# Mutating a minibinder against a Flexivirga DUF1232 protein

The surface covered by the binder, on a DUF1232 domain-containing protein from Flexivirga, was largely helical. Small and nonpolar side chains lay among acidic ones, with arginines toward one edge.

Target sequence: MGDAIEGIGLARLLASASFRRSREVAAQLAGDAAGLRQLLADVERKVFAVGSLTSSPRGVHVDIAGAMVEAHLEELTEPGLTAERRAVLTSDPRPRVVIAALHYLVTERDVVPDWLPTGHLDDLLVLQWASDVARGDLPLV

Starting binder, 79 residues: NEEEEEEEEEKKRFLKYAILYFKRIVRRLRRKGHFISEEEVKEEIKELKEILKKKKNALVTFEAMIKQIFRFVLFILNR

A model of the two together, with the target as the first chain:
């Protein structure tokens, strides 16, 4: 069935060099407020340039992921944040997986991907997975 | 108990996600030319908070909030 085929393709995407690179970047961004603001700006630019990203049923996950990163950013910049709480926030794997998925979304090829009918499917599958993990719907393992 | 406290904490986190998601949608709709008053934004946030009170399970609560936001979007697009 379609979910089984998507599951096999998703596993390859999550193991890909491109996504591993995004996970490495996400680990560094998790404590970087300025970098996270830039990431969110890049996501908005991508959504505007590729209008079909948010018009599909799976496109909702772009904005949910954006909201999760905004929530993380708000906590990271809260006045009176202790070093202990900052360390907990920075090491939380849930925001990291969502940040990685958004970084993966924005580091694809330029505006031309619109002529590739499958060019956005992998982005949306990764974002759906990240959203499910962050919600506790799937394990973080 | 601890399990109920963890579920309520997660529901509160999901409300925060839903409100931020809703605000991102409102910004995008306004940028596309749709008129949405601040009163309408506040009322929708109030509706999301009411959903928080009505449901016990955090994931079910979040899904209900997302559905409520979809209904709001359809209302704006069809007015």
């Amino acid at each position: 069935m379609g979910d089984a085929i998507e599951g096999i393709g998703l596993a390859r995407l999550l193991a890909s060099a491109s996504f591993r690179r995004s996970r490495e970047v996400a680990a560094q961004l998790a404590g970087d407020a300025a970098g996270l603001r830039q990431l969110l700006a890049d996501v908005e630019r991508k959504v505007f340039a590729v209008g079909s990203l948010t018009s599909s049923p799976r496109g909702v996950h772009v904005d949910i992921a954006g909201a999760m990163v905004e929530a993380h950013l708000e906590e990271l910049t809260e006045p009176g944040l202790t070093a202990e709480r900052r360390a907990v926030l920075t090491s939380d794997p849930r925001p990291r997986v969502v940040i990685a998925a958004l970084h993966y979304l924005v580091t694809e090829r330029d505006v031309v991907p619109d002529w590739l009918p499958t060019g956005h499917l992998d982005d949306l599958l990764v974002l759906q997975w990240a959203s499910d993990v962050a919600r506790g719907d799937l394990p973080l393992v | 108990n601890e399990e109920e406290e963890e579920e309520e904490e997660e529901k509160k986190r999901f409300l925060k996600y839903a409100i931020l998601y809703f605000k991102r949608i409102v910004r995008r709709l306004r940028r596309k030319g749709h008129f949405i008053s601040e009163e309408e934004v506040k009322e929708e946030i109030k509706e999301l908070k009411e959903i928080l009170k009505k449901k016990k399970n955090a994931l079910v609560t979040f899904e209900a909030m997302i559905k409520q936001i979809f209904r709001f979007v359809l209302f704006i697009l069809n007015r």

All structures and outcomes were computed, so experiments might show different effects on binding. Each round mutated the best design so far, called the baseline.

## Glutamate 10 to lysine and tyrosine 21 to phenylalanine

In the starting binder, Glu10 formed a salt bridge with target Arg94, and Tyr21 rested on target Val60, Asp63 and Ile64. Together, the mutations were predicted to stabilize the complex greatly and were kept. Lys10 only grazed target Arg135, while Phe21 retained all three partners. Shedding a hydroxyl may have suited this partly nonpolar patch, though neither mutation was tested alone.

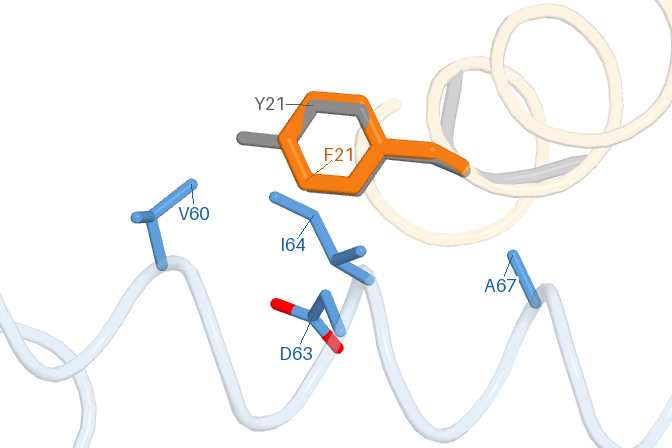
Tyrosine 21 to phenylalanine beside target Val60, Asp63, Ile64 and Ala67, with the old side chain gray, the new orange and the target blue. Throughout, dashed lines are the polar contacts of just the one model drawn; the text counts only contacts that most of the models share.

## Leucine 59 to glutamate

Binder Leu59 lay against target Arg135 and Asp137. Glutamate was predicted to stabilize the complex and entered the baseline. It formed a salt bridge with Arg135, which apparently outweighed the like charge of nearby Asp137.

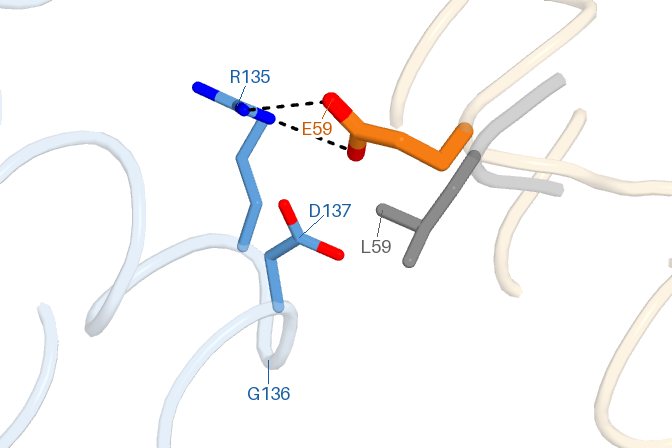
Leucine 59 to glutamate beside target Arg135, Gly136 and Asp137.

## Leucine 20 to alanine and arginine 28 to lysine

Binder Leu20 covered target Ala67, Glu70 and Ala71, while Arg28 bridged to target Glu44 and Asp63 and touched Val47. A large predicted destabilization ruled this pair out. No reliable binding arrangement emerged, so neither contacts nor individual effects could be assessed.

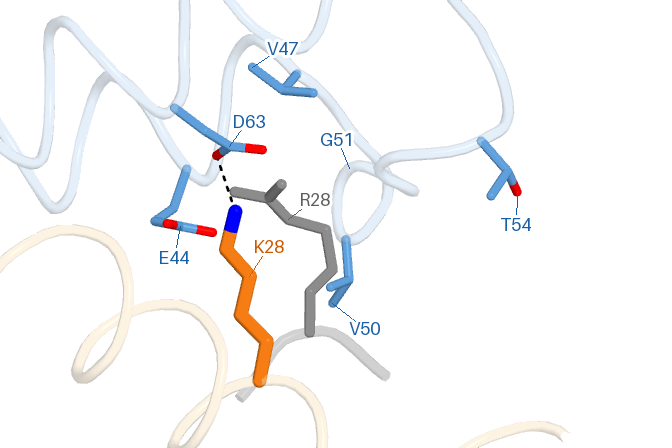
Arginine 28 to lysine near target Glu44, Val47, Thr54 and Asp63.

## Leucine 20 to methionine

Binder Leu20, still on target Ala67, Glu70 and Ala71, was exchanged for an unbranched side chain. The complex was predicted to be strongly destabilized, and leucine stayed. Met20 reached only the alanines, and binder Ile25 and Arg28 lost packing on target Asp63 and Val47, respectively. The looser fit probably outweighed a new salt bridge from binder Lys16 to target Glu75.

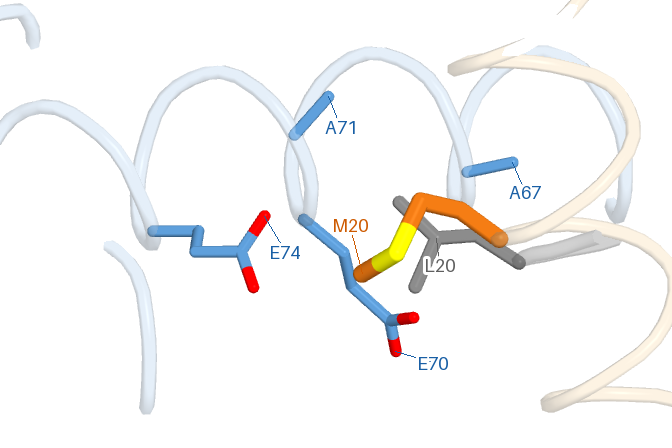
Leucine 20 to methionine beside target Ala67, Glu70, Ala71 and Glu74.

## Arginine 13 to tyrosine

Binder Arg13 had no consistent partner on the target. Tyrosine was predicted to destabilize the complex severely and was discarded. It hydrogen-bonded to target Glu75, but the binder shifted, separating its Phe14 and Glu59 from target Arg135. The new bond seemed to cost more than it returned.

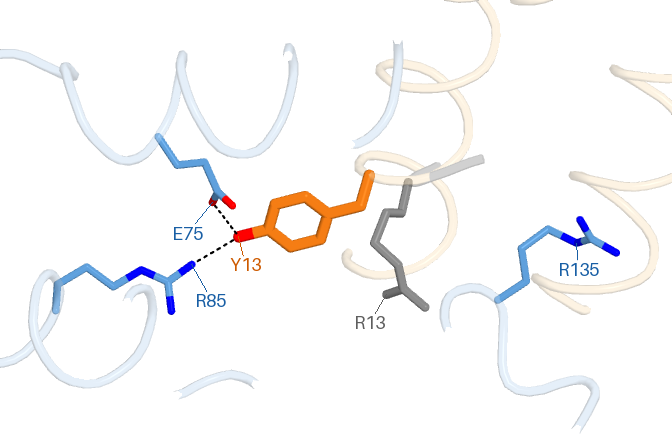
Arginine 13 to tyrosine near target Glu75, Arg85 and Arg135.

## Leucine 20 to histidine

A polar ring replaced binder Leu20 over target Ala67, Glu70 and Ala71. The prediction was a stabilized complex, and histidine joined the baseline. Unlike methionine, it preserved all three contacts, and it added a hydrogen bond to target Glu74, which lost its salt bridge with binder Lys16. A ring able both to pack and to donate a hydrogen bond plausibly suited alanines bordered by acids.

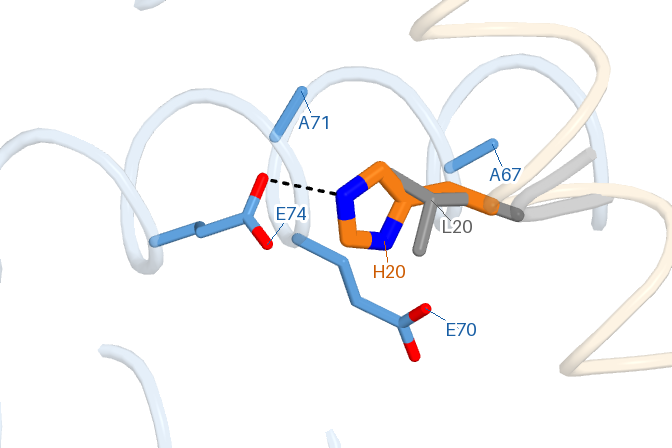
Leucine 20 to histidine beside target Ala67, Glu70, Ala71 and Glu74.

## Arginine 71 to glutamate

Binder Arg71, in the third helix, made no lasting contact with the target. Reversing its charge was predicted to destabilize the complex sharply, so arginine remained. The glutamate made no lasting contact either, leaving the result unexplained by contacts. Longer-range repulsion from the acidic target was one possibility.

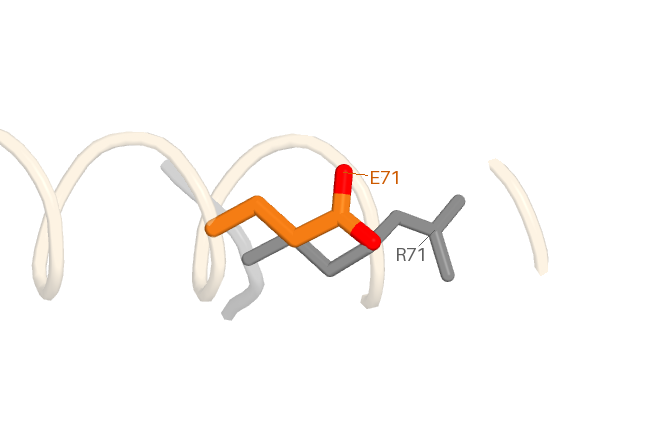
Arginine 71 to glutamate, with no target residue close enough to draw.

## Tyrosine 17 to tryptophan

Binder Tyr17 sat on target Met68 and Ala71. With tryptophan, predicted stability fell steeply, and the mutation was dropped. Trp17 kept both partners and reached target Glu75, but the binder lay differently, suggesting that the larger ring did not fit the original arrangement.

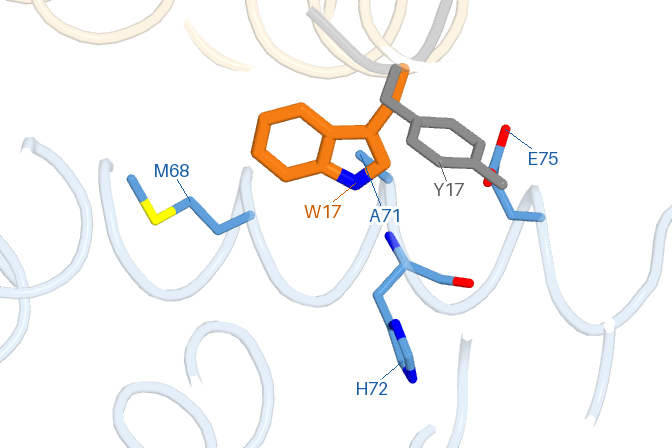
Tyrosine 17 to tryptophan near target Met68, Ala71, His72 and Glu75, with the old binder superimposed on the new pose.

## Arginine 28 to lysine and glutamate 59 to aspartate

Binder Arg28 engaged target Glu44, Asp63 and Val47, and Glu59 paired with target Arg135. Although both charges were conserved, the mutations were predicted to destabilize the complex heavily and were rejected. Lys28 held only Asp63, while Asp59 lost its salt bridge yet stayed near target Asp137. Shorter reach at either position could have been responsible.

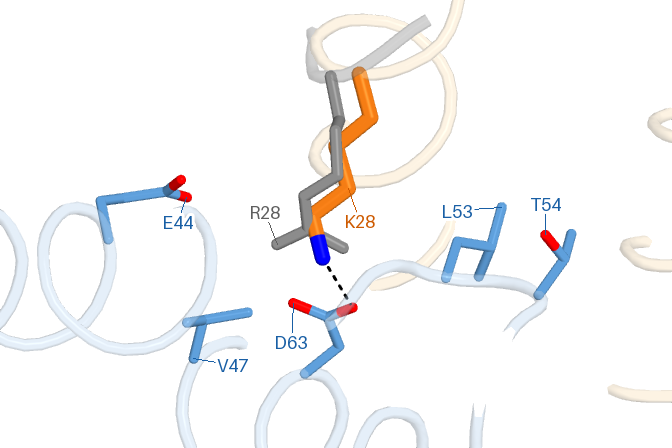
Arginine 28 to lysine near target Glu44, Val47, Thr54 and Asp63.

## Isoleucine 25 to lysine and phenylalanine 70 to leucine

Binder Ile25 by now only brushed target Asp63, and binder Phe70 lay on target Val60. This combination was predicted to stabilize the complex and became the baseline. Lys25 packed against Asp63 and formed a salt bridge with it, whereas Leu70 had no regular partner. The added charge pair was a plausible cause, but was not isolated.

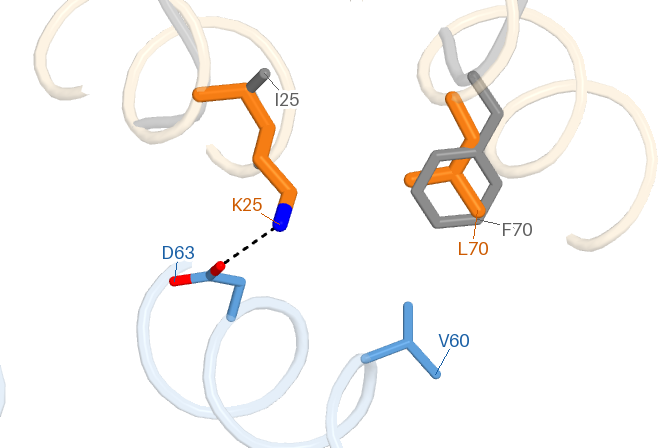
Isoleucine 25 to lysine and phenylalanine 70 to leucine, with target Val60 and Asp63.

## Phenylalanine 21 to alanine and arginine 27 to proline

Binder Phe21 covered target Val60, Asp63 and Ile64, and Arg27 paired with target Glu70. Strong destabilization was predicted, and the baseline stood. Ala21 touched only Asp63, Pro27 lost the salt bridge, and binder His20 and Arg24 gave up some packing. Besides these losses, proline may have distorted the first helix.

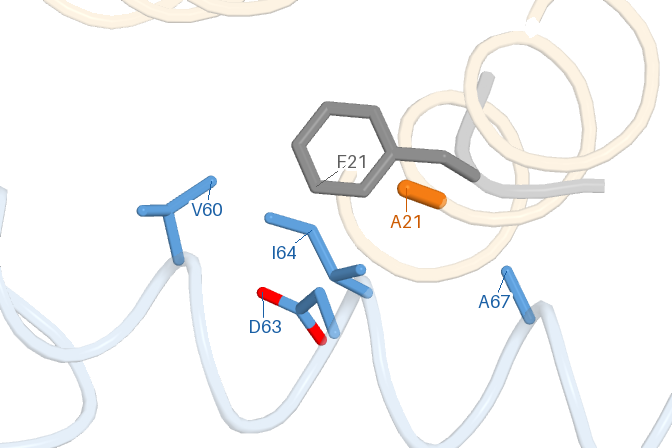
Phenylalanine 21 to alanine beside target Val60, Asp63, Ile64 and Ala67.

## Phenylalanine 14 to leucine and phenylalanine 62 to glutamine

Both binder rings leaned on target Arg135, and Phe62 also met target Ile64. Their replacement was predicted to destabilize the complex considerably and was not retained. Both new residues touched Arg135, but position 62 lost Ile64 and binder Glu59 lost its salt bridge. The rings may have held the arginine in place for that pairing.

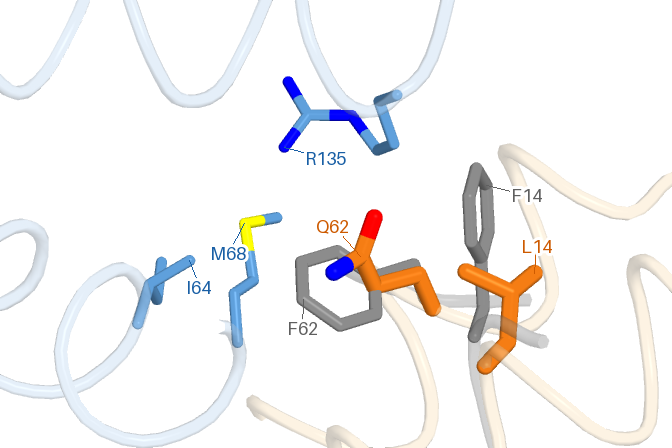
Phenylalanine 14 to leucine and phenylalanine 62 to glutamine, with target Ile64, Met68 and Arg135.

## Phenylalanine 21 to histidine and phenylalanine 62 to serine

These binder rings shared target Ile64, with Phe21 also on Val60 and Asp63, and Phe62 on Arg135. The polar pair was set aside after a large predicted destabilization. His21 kept only Asp63, and Ser62 hydrogen-bonded to Arg135, whose salt bridge with binder Glu59 disappeared. One hydrogen bond probably could not replace the lost nonpolar packing.

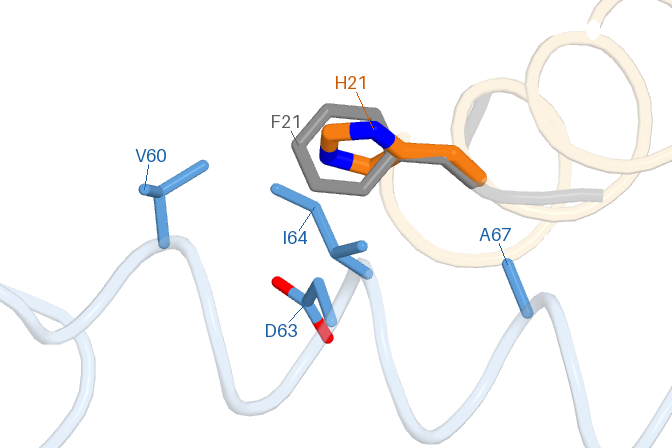
Phenylalanine 21 to histidine beside target Val60, Asp63, Ile64 and Ala67.

## Glutamate 59 to aspartate

Binder Glu59 bridged to target Arg135 and lay against Asp137. Shortening it left predicted stability essentially unchanged, and glutamate was retained. Asp59 kept the salt bridge and no longer touched Asp137. This tolerance pointed toward Lys28 as the liability in the earlier pairing, although the baselines differed.

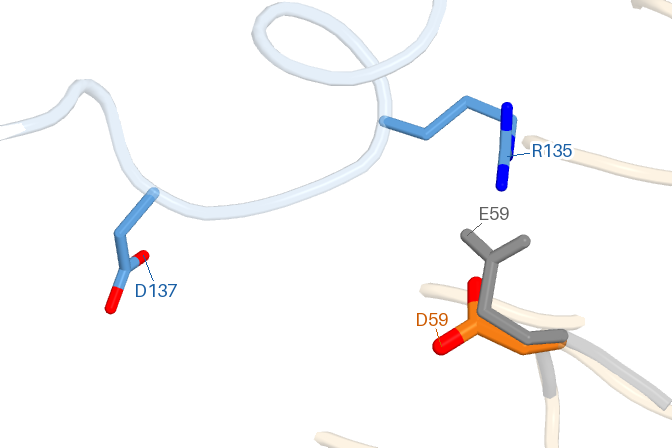
Glutamate 59 to aspartate beside target Arg135 and Asp137.

## Phenylalanine 21 to isoleucine and phenylalanine 62 to tyrosine

Binder Phe21 spanned target Val60, Asp63 and Ile64, while Phe62 spanned Ile64 and Arg135. These mutations were predicted to destabilize the complex markedly and were abandoned. Ile21 traded Val60 for target Ala67, and Tyr62 lost Ile64. Side-chain shape therefore appeared to matter as well as hydrophobicity, though the two effects were not separated.

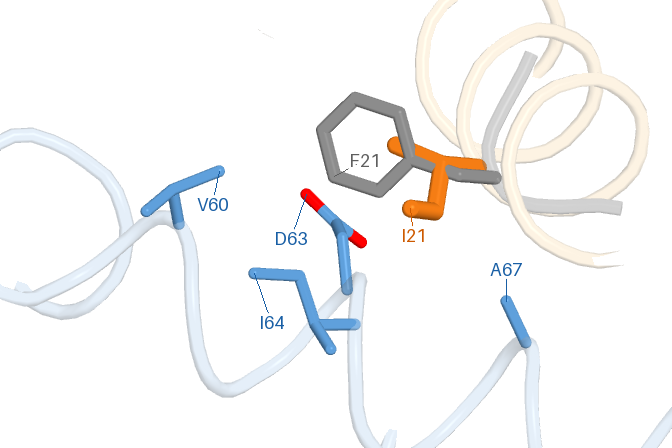
Phenylalanine 21 to isoleucine beside target Val60, Asp63, Ile64 and Ala67.

## Phenylalanine 14 to tryptophan and phenylalanine 21 to tyrosine

Binder Phe14 rested on target Arg135, and Phe21 on Val60, Asp63 and Ile64. The predicted complex was greatly destabilized, so both phenylalanines stayed. Trp14 packed on Arg135 and hydrogen-bonded to its backbone, and Tyr21 kept the same partners, but binder Glu59 lost its salt bridge. Either that loss or the restored hydroxyl may have been costly.

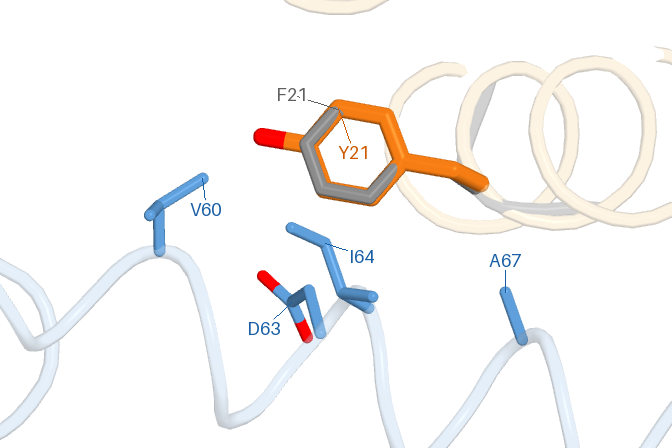
Phenylalanine 21 to tyrosine beside target Val60, Asp63, Ile64 and Ala67.

## The resulting design

The best binder carried Lys10, His20, Phe21, Lys25, Glu59 and Leu70. It was predicted to form a far more stable complex than the starting design, with a confidently modelled interface.

Final sequence: NEEEEEEEEKKKRFLKYAIHFFKRKVRRLRRKGHFISEEEVKEEIKELKEILKKKKNAEVTFEAMIKQILRFVLFILNR

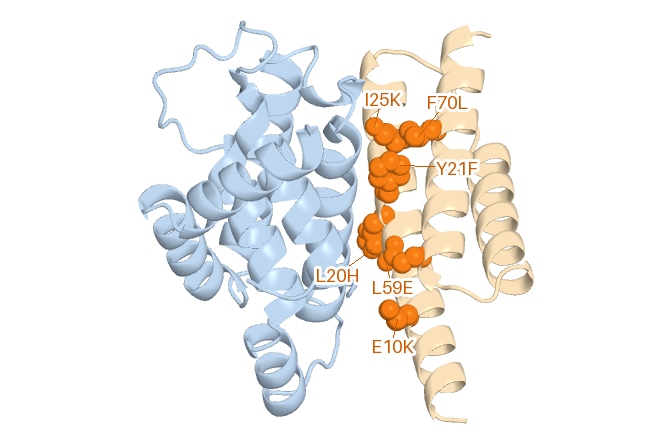
The final complex, with the target pale blue, the binder pale orange and mutated side chains as orange spheres.

## What the target favored

The predictions favored positive charge along the binder's first helix, with Arg24, Lys25, Arg27 and Arg28 facing target Glu44, Asp63 and Glu70. They preferred histidine at binder position 20, packing on the alanines and bonding to target Glu74, and tyrosine over tryptophan at 17, against target Met68 and Ala71.

The best-performing designs had phenylalanine at binder position 21, over target Val60 and Ile64, and at 14 and 62, against target Arg135, with either acid at 59 to pair with that arginine. The evidence for these rings came only from paired mutations.

The predictions disfavored methionine at binder position 20, tyrosine at 13, glutamate at 71, and combinations that put lysine at 28 or replaced those phenylalanines. A new hydrogen bond tended not to help when it came at the expense of existing packing or salt bridges.